# Reading a nanobody's interface with YbeY, mutation by mutation

The starting design is a 126-residue nanobody that sits against endoribonuclease YbeY of Candidatus Mycoplasma haemohominis, mainly through its CDR2 and CDR3 loops. Every structure and binding effect here is computed, not measured.

Target sequence: MDNYLERIFLIFLNRFNLINRKLFVEIGIFEADVIRKLNKRYRGKDLETDVLSFPMEPQSGEKLLGAVYFCYSIIENKYEDVLFGFCFLFAHSLLHLIGYEHNEEMFSIQDEIIREVFE

Starting binder: QVQLQESGGGLVQAGGSLRLSCAASGSLSSFSFVGWYRQAPGKEREFVAGINIIDIEVYADSVKGRFTISRDNAKNTVYLQMNSLKPEDTAVYYCAVSRPRRINIFTPKRPRADYWGQGTQVTVSS

Modelled complex:
């Protein structure tokens, strides 16, 4: 799984001409109780969710793009292919970290990234 | 090239409290993960608590509600406040940090750390 998430991030960085910025992303893979606590503390929602994203607003020279935290058990139950589930949600989350809203362009880019990583 | 020095361990009675400190020779804000692990005699080193670069705190189930991790980037120090201590908490406690990579994957089951402290003994008498 780690290799696929790394490839997704590199494909994403290359597509947006960010590869030379030396950006990094943090990924957390947690159980539902941790995700519920994070969702409540930072989003005000006492709920489990499959993924939480925390965009950073980097100043000049800042290297952290943001953090993406997955709920393993929800992804495992929601996706027949767990690896695909993580990759799909990660590509989706990366686009949100740079400010995309849900629209046709975002979904098209997400699909392109996913198709490239599984080739 | 990064040195970590733990302090604050000692002997304490069950139900008591201790505060561990870990001083770093480099900037704590440059690491993707800062955490505490412990190793009891005859057991594997286990995760206790961690804090990431955006101050998200994660705890092992065995210490939730009793331990609190924090850090002070200005002092390059990470802390572990340990309350309601039990004999089962007896261990050598290690401070650990990870360098940032392109992708930094944090999971309690597979923690990775690049630099470790020498450890501090915590002994909880019954």
């Amino acid at each position: 799984m780690d290799n696929y998430l790394e490839r997704i991030f590199l494909i994403f960085l290359n597509r947006f001409n960010l590869i030379n910025r030396k950006l990094f992303v943090e990924i957390g893979i947690f159980e539902a109780d941790v995700i519920r606590k994070l969702n409540k503390r930072y989003r005000g929602k006492d709920l489990e969710t499959d993924v939480l994203s925390f965009p950073m607003e980097p100043q000049s020279g800042e290297k952290l793009l943001g953090a993406v935290y997955f709920c393993y058990s929800i992804i495992e139950n929601k996706y027949e292919d767990v690896l695909f589930g993580f990759c799909f949600l990660f590509a989706h989350s990366l686009l949100h970290l740079i400010g995309y809203e849900h629209n046709e362009e975002m979904f098209s880019i997400q699909d392109e990234i996913i198709r490239e990583v599984f080739e | 090239q990064v040195q970590l020095q733990e302090s604050g361990g000692g002997l304490v009675q069950a139900g008591g409290s201790l505060r561990l400190s870990c001083a770093a020779s480099g900037s704590l804000s440059s690491f993707s993960f800062v955490g505490w692990y412990r190793q009891a005699p005859g057991k594997e080193r286990e995760f206790v608590a961690g804090i990431n670069i955006i101050d998200i705190e994660v705890y092992a189930d065995s210490v939730k509600g009793r331990f609190t991790i924090s850090r002070d980037n200005a002092k390059n120090t990470v802390y572990l406040q340990m309350n309601s201590l039990k004999p089962e908490d007896t261990a050598v406690y290690y401070c650990a940090v990870s360098r940032p990579r392109r992708i930094n994957i944090f999971t309690p089951k597979r923690p990775r750390a690049d630099y470790w402290g020498q450890g501090t003994q915590v002994t909880v008498s019954s």

Numbering is sequential along each chain and follows no antibody scheme. In CDR3, binder residues 102, 104 and 106 form backbone hydrogen bonds with a target strand at Val25, Ile27 and Ile29, while binder Arg102 and Ile103 lean on the helix carrying target Phe9. CDR2 covers target Glu26, Phe30, Tyr42, Phe54 and Tyr69.

All mutations are in the binder. Each mutant is made from the incumbent, the best design so far, and compared with it.

## Ile56 to Pro, Arg102 to Thr

The complex bearing Ile56 to Pro and Arg102 to Thr is likely looser than the incumbent's. Proline trades target Tyr42 for Leu38, and threonine falls short of target Leu10 and Leu13. Binder Glu57 also loses its salt bridge to target Arg41. Either mutation could be responsible.

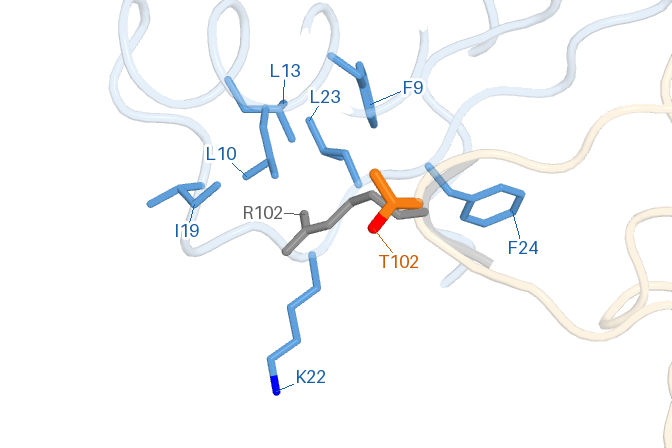
Arg102 to Thr, old side chain gray and new orange, with target residues including Phe9, Leu10 and Leu13 in blue. Dashes in these pictures mark polar contacts in a single prediction; the text counts only contacts that most of the models share.

## Pro108 to Trp

Swap Pro108 to Trp and the predicted binding weakens. Tryptophan keeps target Phe30 and adds Glu31, but binder Asn104 loses a hydrogen bond to the backbone of target Val25. Proline's rigidity may help hold the loop in shape.

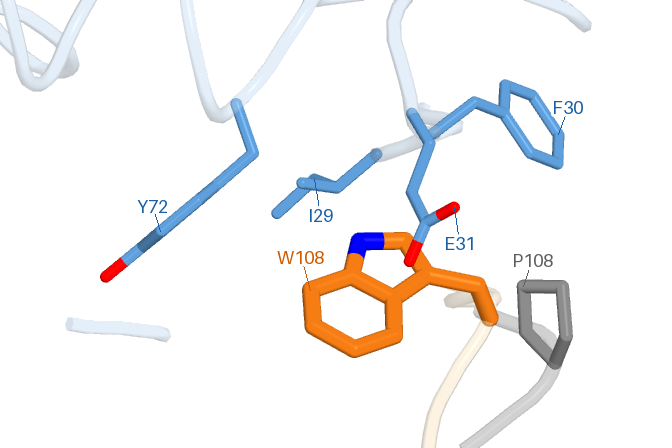
Pro108 to Trp beside target Phe30 and Glu31.

## Asn52 to Asp, Ile103 to Val

For Asn52 to Asp with Ile103 to Val, the computed call is neutral. Aspartate keeps the hydrogen bond to target Tyr69 but leaves target Glu26, which bonds to binder Ser32 instead. Valine gives up target Leu5 and Phe90 and finds Val25. Gains and losses may cancel, and the incumbent stays.

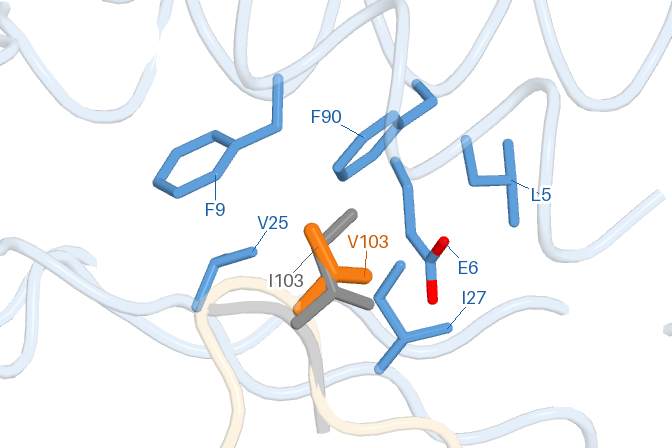
Ile103 to Val among target Leu5, Phe9, Val25 and Phe90.

## Ile53 to Leu, Arg102 to Leu

With Ile53 to Leu and Arg102 to Leu, predicted binding improves. Position 53 now touches target Phe24 as well as Leu64. Position 102 retains its backbone bond and target Phe9 and Leu10, exchanging Leu13 for Glu6. Leucine plausibly suits both largely nonpolar patches, though neither mutation is tested alone. In the framework, binder Asp61 gains a salt bridge to target Lys37, while binder Lys64 loses one to target Asp33. Both mutations are carried forward.

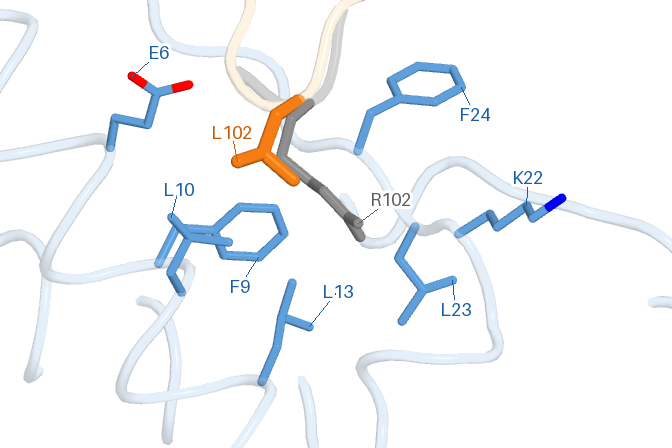
Arg102 to Leu against target Glu6, Phe9, Leu10 and Leu13.

## Ile54 to Tyr, Ile56 to Val

In the mutant with Ile54 to Tyr and Ile56 to Val, modelled recognition is far poorer. Tyrosine leaves target Met56 for Leu64 and Ala67, and valine leaves target Tyr42 and Phe54 for Leu38. Binder Leu53 loses its packing and binder Glu57 its salt bridge, suggesting that the bulky ring displaces CDR2.

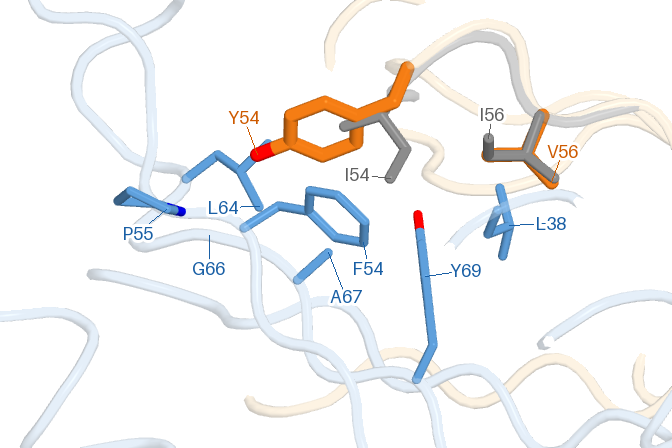
Ile54 to Tyr and Ile56 to Val near target Leu38, Phe54 and Leu64, with the old binder laid onto the new pose.

## Asn104 to Phe

Per the model, Asn104 to Phe probably impairs recognition. Backbone pairing with target Val25 and Ile27 survives, but asparagine's additional hydrogen bond to the Val25 backbone disappears. The phenyl ring cannot donate that bond and finds no compensating packing.

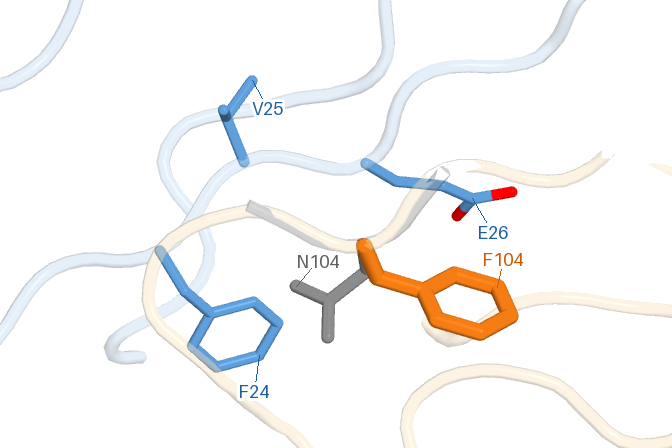
Asn104 to Phe beside target Phe24, Val25 and Glu26.

## Val58 to Ile

The complex bearing Val58 to Ile is likely no different in strength from the incumbent's. The longer side chain stays on target Phe30 and trades Leu38 for Tyr69, apparently an even exchange. Valine is retained.

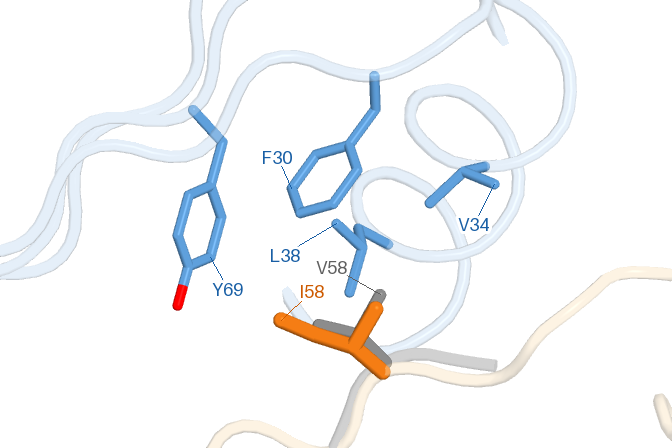
Val58 to Ile among target Phe30, Leu38 and Tyr69.

## Ile56 to Val, Thr107 to Asn

Change Ile56 to Val and Thr107 to Asn, and the nanobody is predicted to bind more strongly. Valine holds target Tyr42 and Phe54 but releases Tyr69, while asparagine rests on target Ile29 as threonine did. Nearby, binder Ile105 gains target Ile29, and binder Ser32 and Phe33 reach target Phe24 and Glu26, respectively. These shifts do not clearly explain the gain. Both mutations enter the incumbent.

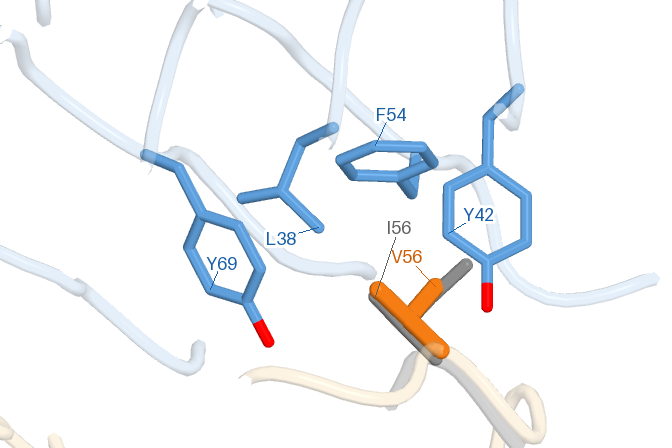
Ile56 to Val near target Tyr42, Phe54 and Tyr69.

## Asn52 to Leu

The computed verdict on Asn52 to Leu is favorable. Leucine gives up hydrogen bonds to target Glu26 and Tyr69 and lies against both residues. Its neighbor, binder Leu53, regains target Phe24 and makes a backbone hydrogen bond to Glu26. The likely lesson is that nonpolar packing can replace polar contacts when the charged group still finds a partner. Leucine is carried forward.

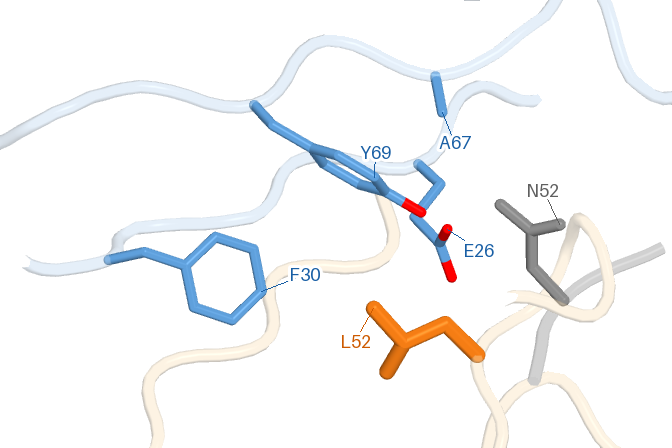
Asn52 to Leu against target Glu26 and Tyr69.

## Pro100 to Phe, Leu102 to Gly

With Pro100 to Phe and Leu102 to Gly, binding is expected to deteriorate. Phenylalanine extends beyond target Phe24 to Glu62 and Leu64. Glycine keeps the backbone bond but has no side chain to cover target Glu6, Phe9 and Leu10. Lost helix packing and a more flexible loop could both contribute.

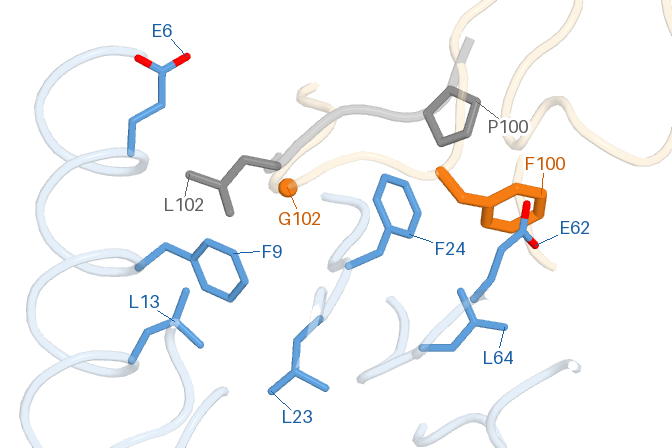
Pro100 to Phe and Leu102 to Gly near target Glu6, Phe9, Phe24 and Leu64.

## Phe106 to Tyr, Asn107 to Ser

In the mutant with Phe106 to Tyr and Asn107 to Ser, predicted recognition is poorer. Tyrosine preserves the backbone bonds and the contact with target Phe30, whereas serine only grazes target Ile29. That points toward the serine, though a cost from tyrosine's hydroxyl cannot be excluded.

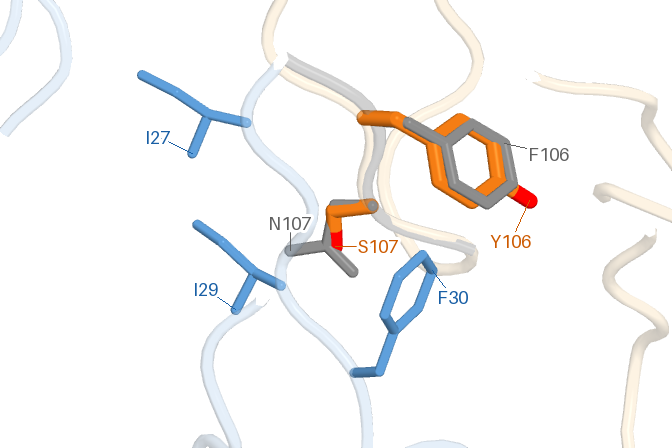
Phe106 to Tyr and Asn107 to Ser along target Ile27, Ile29 and Phe30.

## Val56 to Asp

The model suggests that Val56 to Asp impairs recognition. Aspartate forms salt bridges with target Lys37 and Arg41 and a hydrogen bond to Tyr42, but loses Tyr69. Stripping water from a carboxylate at this partly aromatic site may cost more than the new bonds repay.

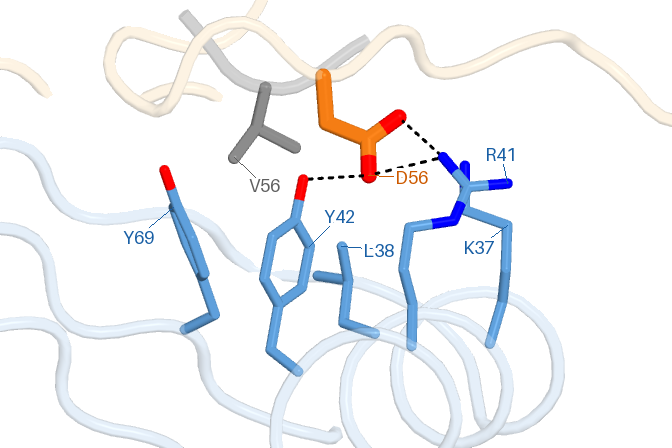
Val56 to Asp among target Lys37, Arg41, Tyr42 and Tyr69.

## Leu52 to Met

With Leu52 to Met, the modelled complex is about as tight as the incumbent's. Methionine keeps target Glu26 and Tyr69 and also reaches Phe30. Either nonpolar side chain seems to serve, and leucine stays.

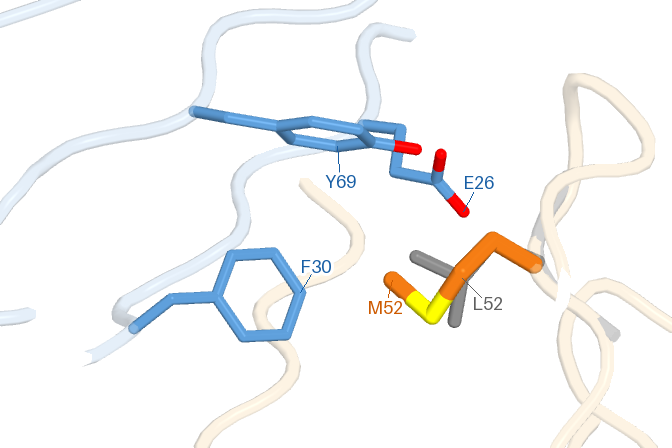
Leu52 to Met beside target Glu26, Phe30 and Tyr69.

## Val56 to Ile, Ile103 to Leu

Swap Val56 to Ile and Ile103 to Leu, and the nanobody is expected to bind much like the incumbent. Both positions keep their partners, with 56 adding target Leu38 and 103 adding target Ile27. These sites appear to tolerate similar aliphatic side chains. Neither mutation is kept.

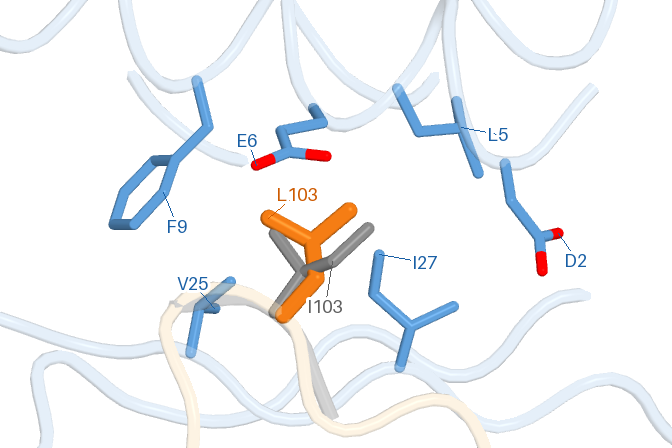
Ile103 to Leu among target Leu5, Phe9, Val25 and Ile27.

## Asn104 to Arg, Asn107 to Val

For Asn104 to Arg with Asn107 to Val, the computed call is strongly unfavorable. Arginine, like phenylalanine earlier, forfeits the extra hydrogen bond to target Val25. Valine still touches target Ile29, but binder Lys109 no longer rests on target Glu31. How the large penalty divides between the mutations is unknown.

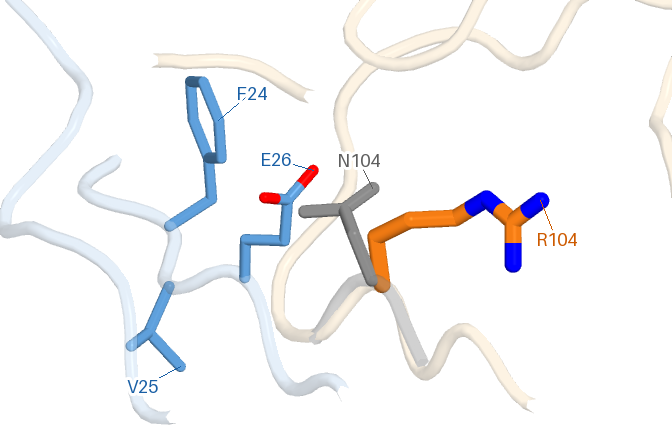
Asn104 to Arg beside target Phe24, Val25 and Glu26.

## Leu52 to Asp, Asn107 to Gln

With Leu52 to Asp and Asn107 to Gln, predicted binding deteriorates sharply. The mutant cannot be placed reliably on the target, so its contacts are unknown. Aspartate might sacrifice leucine's packing and repel target Glu26. However, an earlier double mutant tolerated it in place of asparagine, so charge alone is an incomplete explanation.

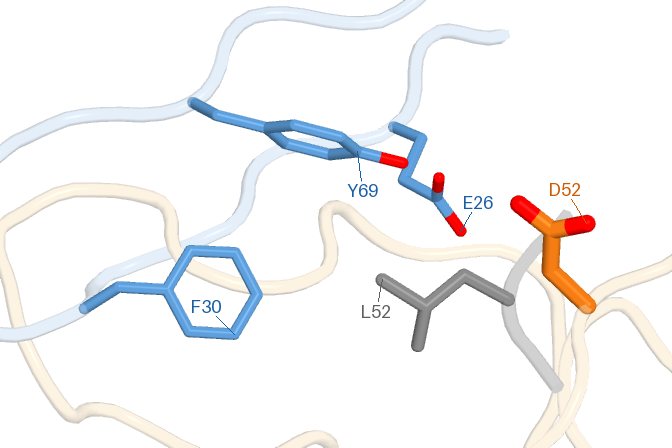
Leu52 to Asp near target Glu26, Phe30 and Tyr69, with the mutant laid onto the earlier design's pose.

## Phe106 to Leu, Asn107 to His

In the mutant with Phe106 to Leu and Asn107 to His, modelled recognition is much poorer. Leucine meets target Glu26 instead of Phe30 and loses the backbone bond to Ile29, although histidine still touches that residue. Binder Val58 also leaves target Phe30. This end of the strand pairing seems to fray, through either mutation or both.

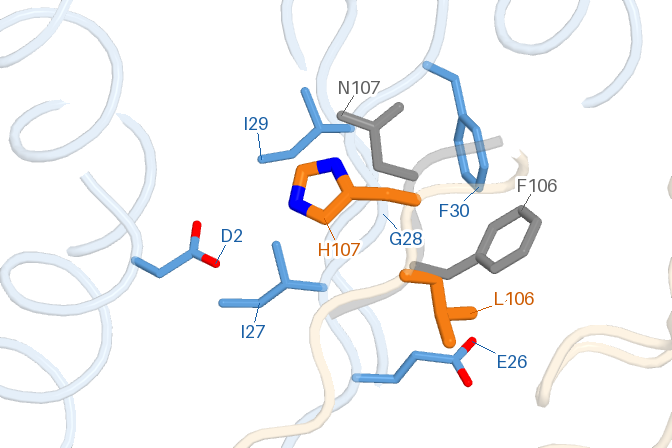
Phe106 to Leu and Asn107 to His along target Glu26, Ile27, Ile29 and Phe30.

## Leu52 to Arg, Ile105 to Val

Per the model, Leu52 to Arg with Ile105 to Val probably impairs recognition. Arginine gains a salt bridge to target Glu26 but abandons Tyr69, while valine keeps target Ile27 and trades Asp2 for Ile29. As at position 56, a new charge pair may not repay lost packing, though the valine could share the blame.

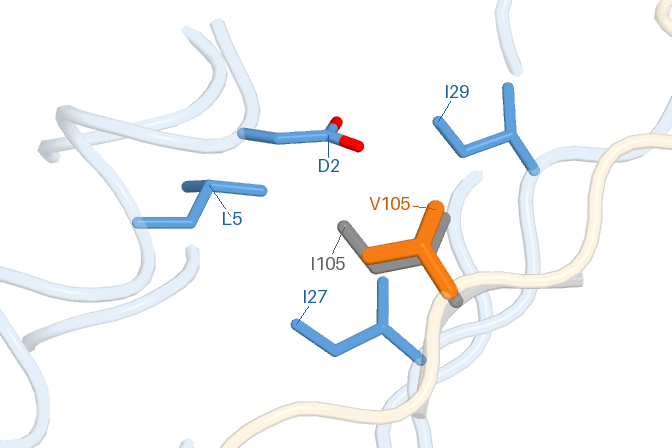
Ile105 to Val near target Asp2, Ile27 and Ile29.

## The final design

The best design carries Asn52 to Leu, Ile53 to Leu, Ile56 to Val, Arg102 to Leu and Thr107 to Asn. It is predicted to bind far better than the starting design, and its interface is modelled with confidence.

Final binder: QVQLQESGGGLVQAGGSLRLSCAASGSLSSFSFVGWYRQAPGKEREFVAGILLIDVEVYADSVKGRFTISRDNAKNTVYLQMNSLKPEDTAVYYCAVSRPRLINIFNPKRPRADYWGQGTQVTVSS

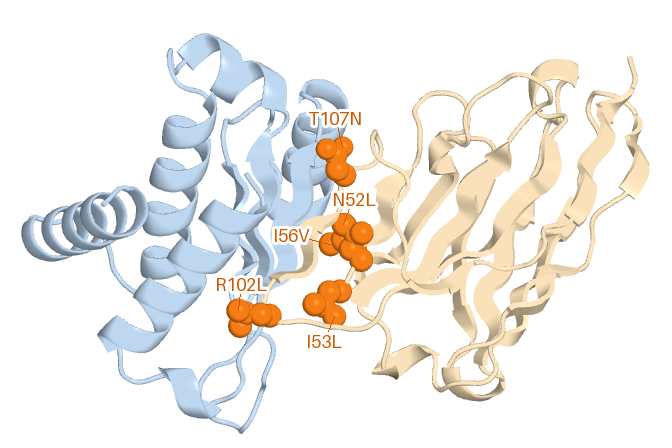
The final complex, target pale blue and binder pale orange, with side chains that differ from the start as orange spheres.

## What this target wants

The predictions favor a CDR3 that pairs its backbone with target Val25, Ile27 and Ile29. Binder Asn104 adds a further hydrogen bond, and binder Phe106 and Pro108 cover target Phe30. Aliphatic side chains at binder positions 102 and 103 suit the helix around target Phe9. Asparagine is the best-supported choice at 107, although that position never changes alone.

In CDR2, they favor medium-sized nonpolar side chains: Leu or Met at 52, Leu at 53, Ile at 54, and Val or Ile at 56 and 58. Together these cover target Phe24, Phe30, Tyr42, Phe54 and Tyr69.

Single mutants argue against Asp at binder position 56, Phe at 104 and Trp at 108. Double mutants argue, less directly, against replacing Leu52 with a charged residue, placing a bulky ring at 54, shortening 102 or removing the ring at 106. On this surface, the predictions favor preserving packing and backbone pairing over adding salt bridges.